How can a binder grip a surface where charged side chains and exposed backbone lie beside greasy patches? Polar groups need partners to replace the water they lose, while nonpolar groups need a close fit. Here a nanobody meets such a surface on a bacterial protein-tyrosine-phosphatase. All structures and binding effects are predictions from evaluating modelled interfaces, not measurements.

Target: MEKIERRMKIVFVCTGNTCRSPMAEIVFKKLLAEKLGCHIHELPDKGFEILSGGLAAYDGMAASPNATIVVQKLGVSLEDHQSRYVDVDLIKHSDAVLVMTKNHLDIFQDRFHDQHLPVHMLSFSGSDISDPFGGDEKVYSQCLSEIQENLRHLVFKILS

Starting nanobody: QVQLQESGGGLVQAGGSLRLSCAASGTILRLRNTGWYRQAPGKEREFVATIGMLGWLLYADSVKGRFTISRDNAKNTVYLQMNSLKPEDTAVYYCAVRVSGPGGREYWGQGTQVTVSS

Predicted structure:
């Protein structure tokens, strides 16, 4: 397979970039690395740029403690995560922008319609990914399960 | 190196149909966002439609409902089916591939002329 065929940029987007999109980012990296038989840190060398941001994020915020706790059970860490505001520099040249809810989709399309970017909901069924903000660890685990199911389908589609 | 070849343009009467093809060397279109753009005389190039790497579709408002973009991975070809053509659809149509990552850029074909007569 030619090197150019594996170069991809994927950006996960939620509101604050502290709960859903950081979990989606790190879990997607984990699943993709597993299918490729490599470590997460090797993904850039294999042509993957996987990022996340928030439509109303403040830059530099840590991931929610509960988001960090639940992904740690999967063997991955959000301890170094820093939230990032969604601007043109984050999303330009993306192969896909994946949002968590219909409301996110509407806001993104209104704000960035002139960029002609391929934005779509993460959920293949078209349902919103539930917002765990303010919830306990069980709420975050349920949200993560929704994210994982959709990310398994995404990895399959990308690699097939 | 990416090379793109458009075909299928021509002269058609208003209300008619044309199908454009964009064939690429190698397998580049399978994993990339590929789009159609058009440029009429004296105007800037404008977006028409794109098909994303996962099959997601985006259309300009002016062509929505009339044009359909599709991809045949076996032939490494992207199509634009243009129905209900109007004189304002007259333009040179280009296909383009967007490549992300280091040195990310757009690759363009040579274009194919579409002329819609009233």
């Amino acid at each position: 397979m030619e090197k150019i065929e594996r170069r991809m940029k994927i950006v996960f987007v939620c509101t604050g970039n502290t709960c859903r999109s950081p979990m989606a980012e790190i879990v997607f990296k984990k699943l993709l690395a597993e299918k490729l038989g490599c470590h997460i840190h090797e993904l850039p060398d294999k042509g993957f740029e996987i990022l996340s941001g928030g439509l109303a994020a403040y830059d530099g915020m840590a991931a929610s403690p509960n988001a960090t706790i639940v992904v740690q059970k999967l063997g991955v860490s959000l301890e170094d995560h820093q939230s990032r505001y969604v601007d043109v520099d984050l999303i330009k040249h993306s192969d896909a922008v994946l949002v968590m809810t219909k409301n996110h989709l509407d806001i993104f399309q209104d704000r960035f319609h002139d960029q002609h970017l391929p934005v779509h909901m993460l959920s293949f069924s078209g349902s919103d990914i539930s917002d765990p903000f303010g919830g306990d660890e069980k709420v975050y685990s349920q949200c993560l399960s929704e994210i994982q199911e959709n990310l398994r389908h995404l990895v399959f589609k990308i690699l097939s | 190196q990416v090379q793109l070849q458009e075909s299928g343009g021509g002269l058609v009467q208003a209300g008619g149909s044309l199908r454009l093809s964009c064939a690429a060397s190698g397998t580049i279109l399978r994993l990339r966002n590929t789009g159609w753009y058009r440029q009429a005389p004296g105007k800037e190039r404008e977006f028409v439609a794109t098909i994303g790497m996962l099959g997601w579709l985006l259309y300009a408002d002016s062509v929505k409902g009339r044009f359909t973009i599709s991809r045949d991975n076996a032939k490494n070809t992207v199509y634009l089916q243009m129905n209900s053509l109007k004189p304002e659809d007259t333009a040179v149509y280009y296909c383009a591939v967007r490549v992300s990552g280091p040195g990310g850029r757009e690759y363009w074909g040579q274009g194919t002329q579409v002329t819609v007569s009233s």

Residues are numbered sequentially along each chain, not by an antibody scheme. Each round makes replacements in the template, the best nanobody so far.

## Round 1

In CDR3, S100 touches target K9 and hydrogen-bonds to its backbone and to D95. What does S100R do?

The modelled interaction gets weaker, and no reliable pose emerges. Arginine may be too long for serine's niche, and it brings positive charge near a lysine.

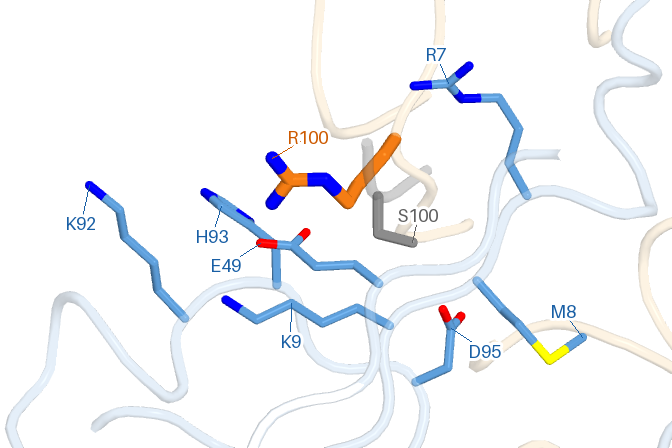
S100R near target K9 and D95, with the old side chain gray, the new one orange and target residues blue. Each close-up shows one of several predicted models, with close polar atoms joined by dashes; only those that persist from model to model count as bonds in the text.

## Round 2

L31 in CDR1 grazes target E5, M8 and I158, while L58 in CDR2 rests on H116. How do L31R and L58N fare together?

Predicted binding is about the same, so the template stays. R31 packs against target M8, while N58 only brushes H116. Small gains and losses may cancel.

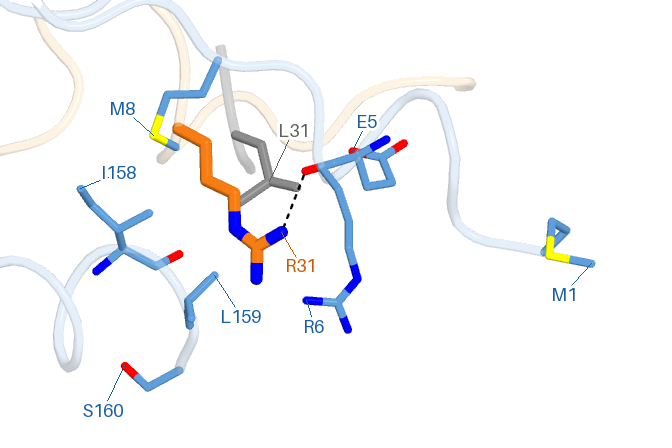
L31R with target E5, M8 and I158.

## Round 3

N33 in CDR1 hydrogen-bonds to the target backbone at S94 and D95. W56 in CDR2 lies against target A96, L98 and H120. What follows from N33A with W56H?

This variant is expected to be a weaker binder, and its placement is uncertain. Alanine lacks a hydrogen-bonding side chain and histidine offers less nonpolar surface, so either could be responsible.

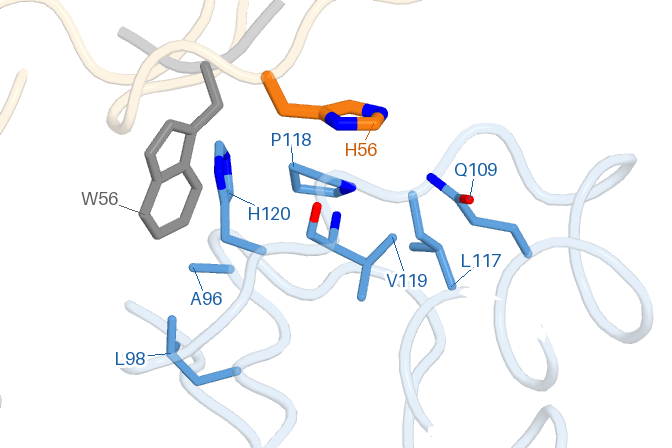
W56H with target A96, L98 and H120.

## Round 4

R32 in CDR1 hydrogen-bonds to the backbone of target I4 and R7. What happens with R32M?

The modelled interaction is essentially unchanged, and the template stands. M32 merely skims target D95, suggesting that arginine's hydrogen bonds are dispensable here, perhaps because they only replace bonds to water.

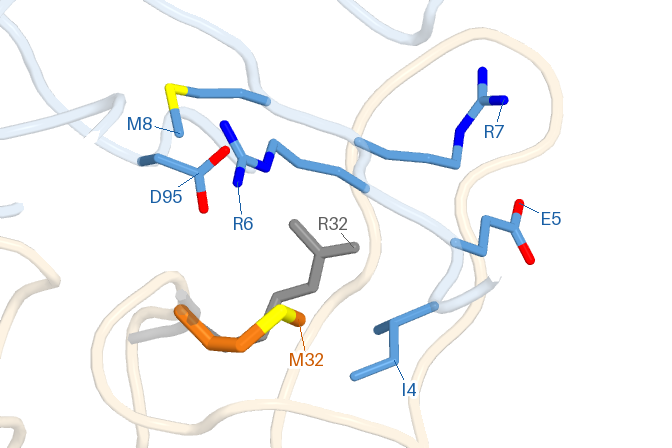
R32M with target I4, R7 and D95.

## Round 5

The nanobody's L31 lightly touches target M8 and I158, and its R32 packs against E5 and R7. What about L31N plus R32E?

A weaker binder is expected, with no dependable pose. Glutamate could be repelled by target E5 or D95, or asparagine could suit its greasy neighbors poorly.

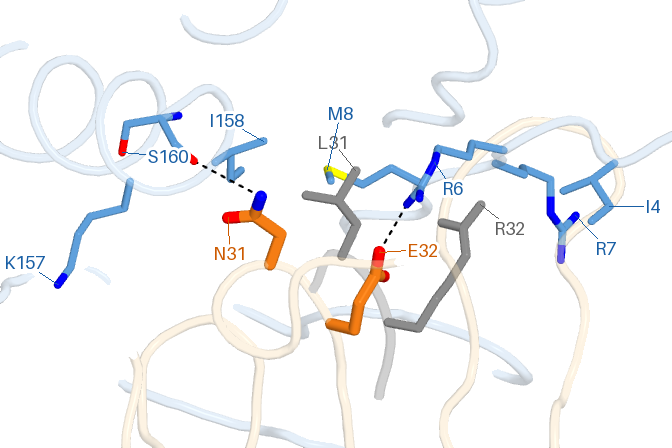
R32E and L31N with target R7, M8 and I158.

## Round 6

M53 in CDR2 nestles against target M8, D95 and I158. R98 in CDR3 just reaches D95, Q115 and H116. How does M53Y with R98H compare?

The modelled interaction weakens and the pose becomes uncertain. Tyrosine's hydroxyl may lack a partner in this largely nonpolar patch, but the loss of arginine could equally be the cause.

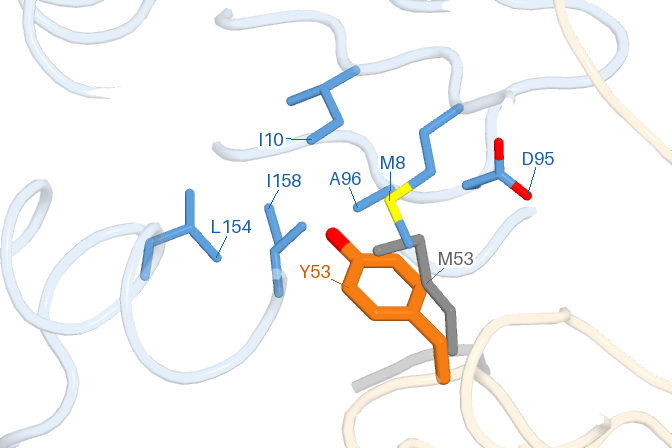
M53Y with target M8, I10, L154 and I158.

## Round 7

R32 bonds to the target backbone at I4 and R7, and L58 leans on target H116. What comes of R32P and L58F?

The pair is expected to give a weaker binder, and the model cannot place it reliably. Proline might distort CDR1, or phenylalanine might crowd the target histidine.

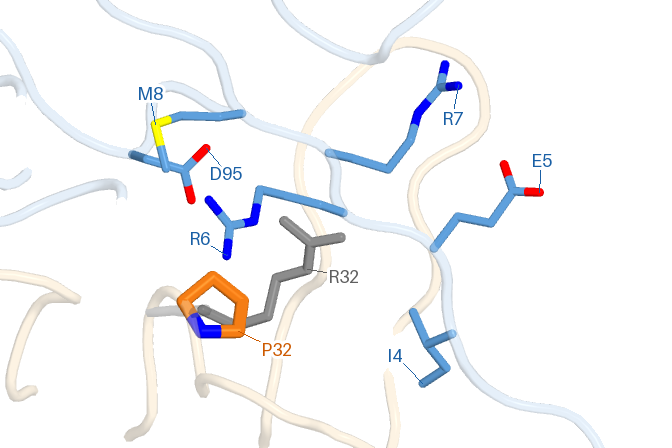
R32P with target I4, E5 and R7.

## Round 8

G104 in CDR3 has no lasting contact with the target. What does G104S do?

The modelled interaction gets stronger, and this variant becomes the template. S104 has no lasting contact either, so contacts do not explain the gain. Serine may restrain a loop that glycine leaves flexible.

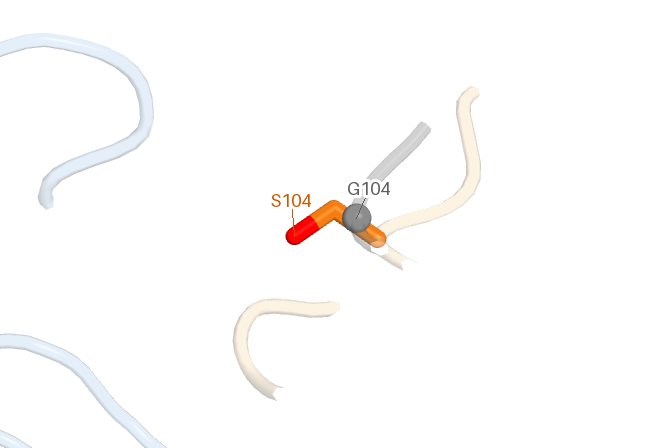
G104S, with no target residue close enough to draw.

## Round 9

In this template, L31 grazes target K157, I158 and S160. What is the effect of L31G?

It is expected to be a much weaker binder, with no trustworthy pose. Since arginine was tolerated here in round 2, a long side chain may matter more than leucine itself, perhaps by supporting CDR1.

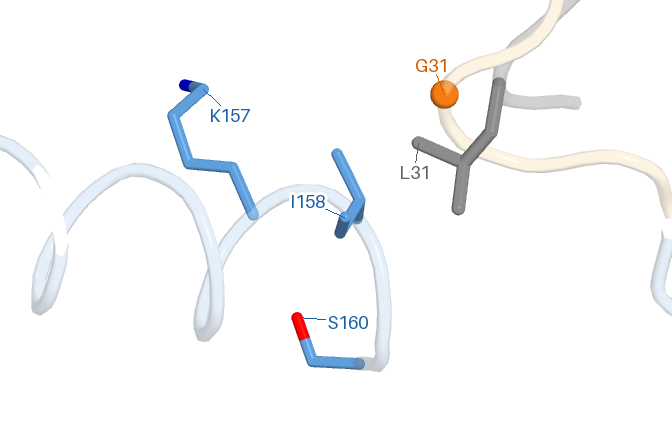
L31G with target K157, I158 and S160.

## Round 10

R98 now packs against target H93 and hydrogen-bonds to it. How does R98L fare?

The modelled interaction gets far weaker, and no convincing pose remains. Leucine lacks arginine's reach, charge and hydrogen-bond donors, any of which might help seat CDR3.

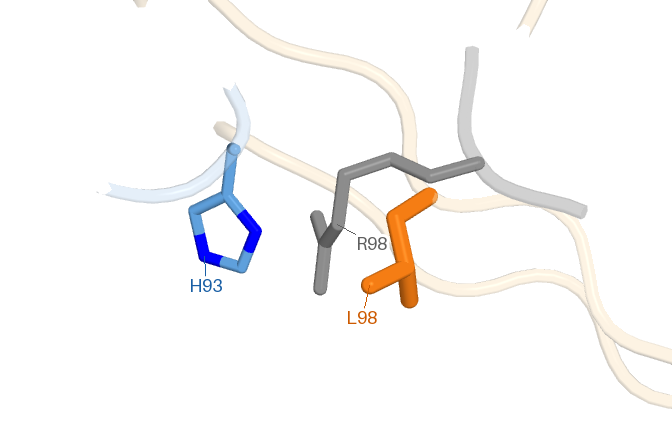
R98L with target H93.

## Round 11

T27 in CDR1 brushes target K3 and E5, while N33 bonds to the backbone of S94 and D95. What do T27K and N33S bring?

A much weaker binder is expected, and its orientation is unresolved. As in round 3, a smaller residue at 33 may leave a gap, although neither round tests that alone.

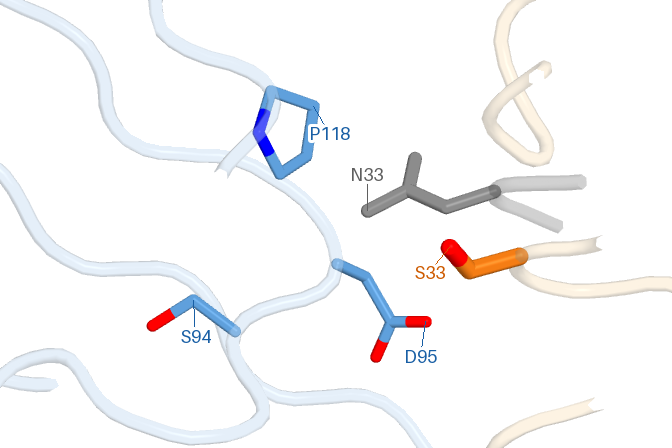
N33S with target S94, D95 and P118.

## Round 12

Here R32 forms a salt bridge with target D95 and bonds to the backbone of E5 and R7. L58 still touches target H116. What about R32F with L58H?

The modelled interaction weakens sharply, leaving no reliable pose. Methionine at 32 and asparagine at 58 were tolerated earlier, so a rigid ring at either position may be the obstacle.

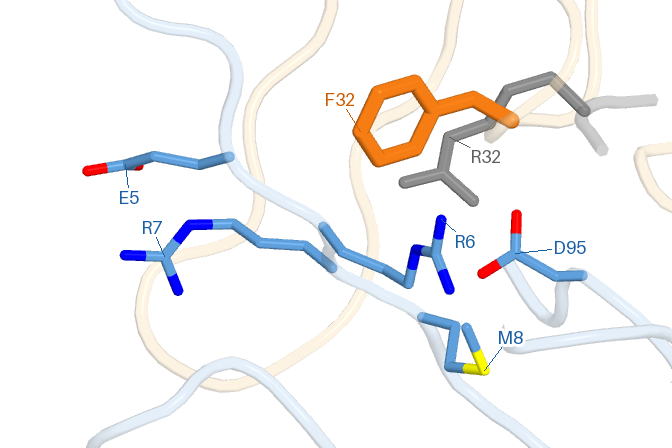
R32F with target E5, R7 and D95.

## Round 13

In CDR2, T50 touches target P118, and M53 contacts I10, D95 and I158. How do T50V and M53F perform?

This variant is expected to be a much stronger binder and becomes the template. V50 keeps no steady contact, while F53 packs against target M8, L154 and I158. The nanobody's L31 also settles on target M8, and its L54 on H120. A ring without tyrosine's hydroxyl plausibly suits this greasy patch, though valine may contribute.

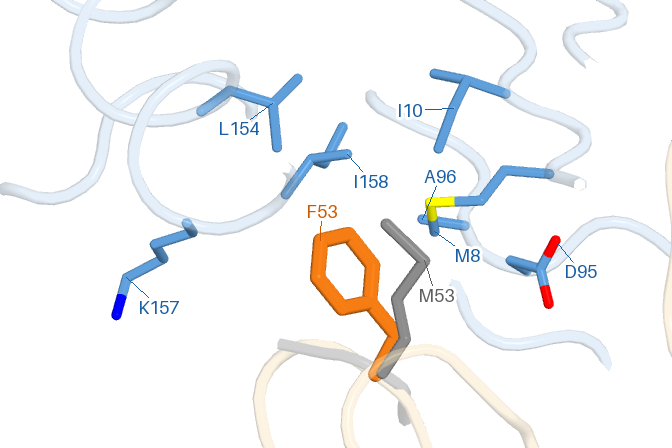
M53F with target M8, L154 and I158.

## Round 14

R98 hydrogen-bonds to target H93, and S100 to that residue's backbone. What results from R98V with S100G?

The modelled interaction gets weaker. The pose shifts, with V98 just touching target D95 and G100 making a backbone-to-backbone hydrogen bond with S94. CDR1 loses contacts with target I4 and K157, suggesting that these CDR3 side chains help position the whole nanobody.

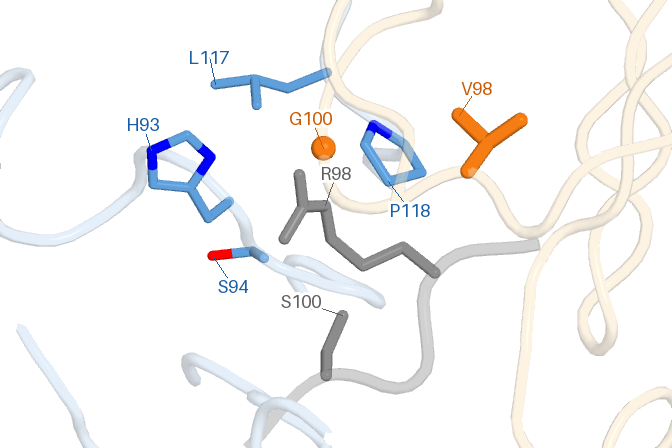
S100G and R98V near target H93 and S94, with the old binder laid onto the new pose.

## Round 15

T27 skims target I4 and E5, and S100 bonds to the backbone of H93. What do T27L and S100H do?

The result is expected to be a weaker binder. L27 finds no steady partner, while H100 packs against target K9 and E49 and hydrogen-bonds to E49 and R7. However, the nanobody's L54 loses target F124 and K157, so the new CDR3 contacts may come at CDR2's expense.

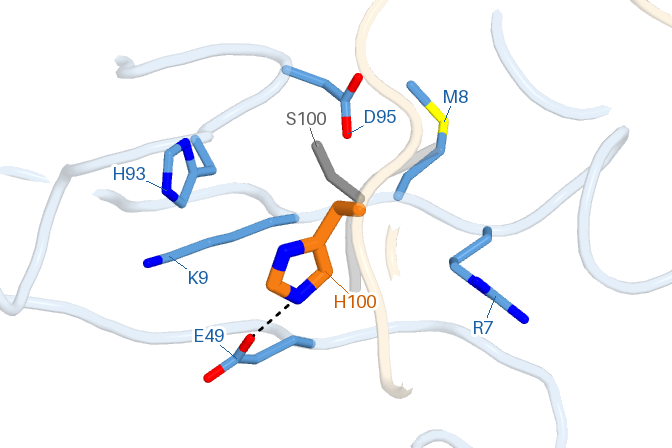
S100H with target R7, K9, E49 and H93.

## Round 16

N33 hydrogen-bonds to the backbone of target S94, while S104 has no lasting contact. How do N33Y and S104Y fare?

The modelled interaction gets stronger, and both replacements are kept. Y33 bonds to the backbone of target H116 and packs against P118. Y104 rests on target H93, which loses its hydrogen bond with R98. The added aromatic packing may outweigh that loss, but neither tyrosine is tested alone.

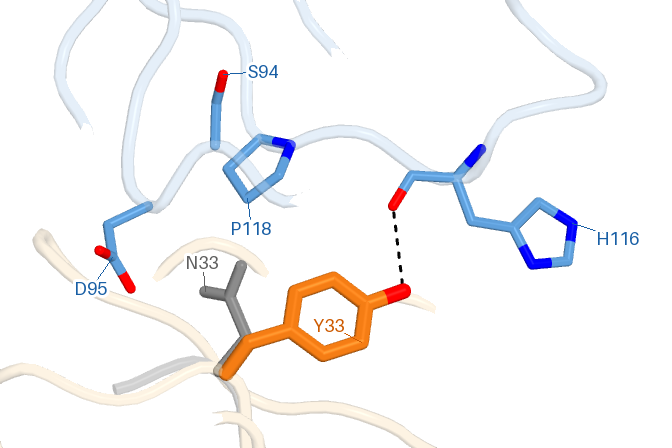
N33Y with target S94, H116 and P118.

## What the target wants

The best design carries N33Y, T50V, M53F and G104Y. It has a confidently modelled interface and is expected to be a much stronger binder than the starting nanobody.

Final nanobody: QVQLQESGGGLVQAGGSLRLSCAASGTILRLRYTGWYRQAPGKEREFVAVIGFLGWLLYADSVKGRFTISRDNAKNTVYLQMNSLKPEDTAVYYCAVRVSGPGYREYWGQGTQVTVSS

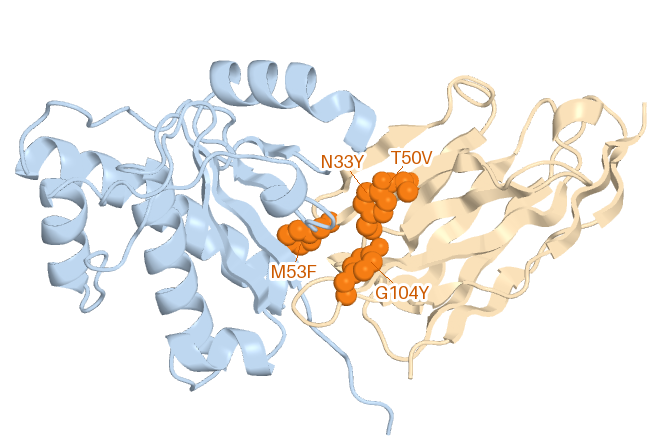
The final complex, with the target pale blue, the binder pale orange and side chains that differ from the start as orange spheres.

The predictions favor nonpolar packing edged by hydrogen bonds to the target backbone. The nanobody's F53, introduced with V50, joins L31 on the greasy patch around target M8 and I158, with L54 alongside on H120 and K157. Aromatic Y33 and W56, together with F47 and L58, cover the target stretch from H116 to H120.

In CDR3, the predictions favor arginine at 98, a small polar serine at 100 and tyrosine at 104, all near target H93, while P102 lies against the target's G47 to E49. Position 32 accepts a long, flexible arginine or methionine.

The clearest replacements to avoid, each tested alone, are glycine at 31, leucine at 98 and arginine at 100. Smaller residues at 33, glutamate or rings at 32, tyrosine at 53, histidine at 56 and rings at 58 also look unfavorable, though that evidence comes only from paired replacements.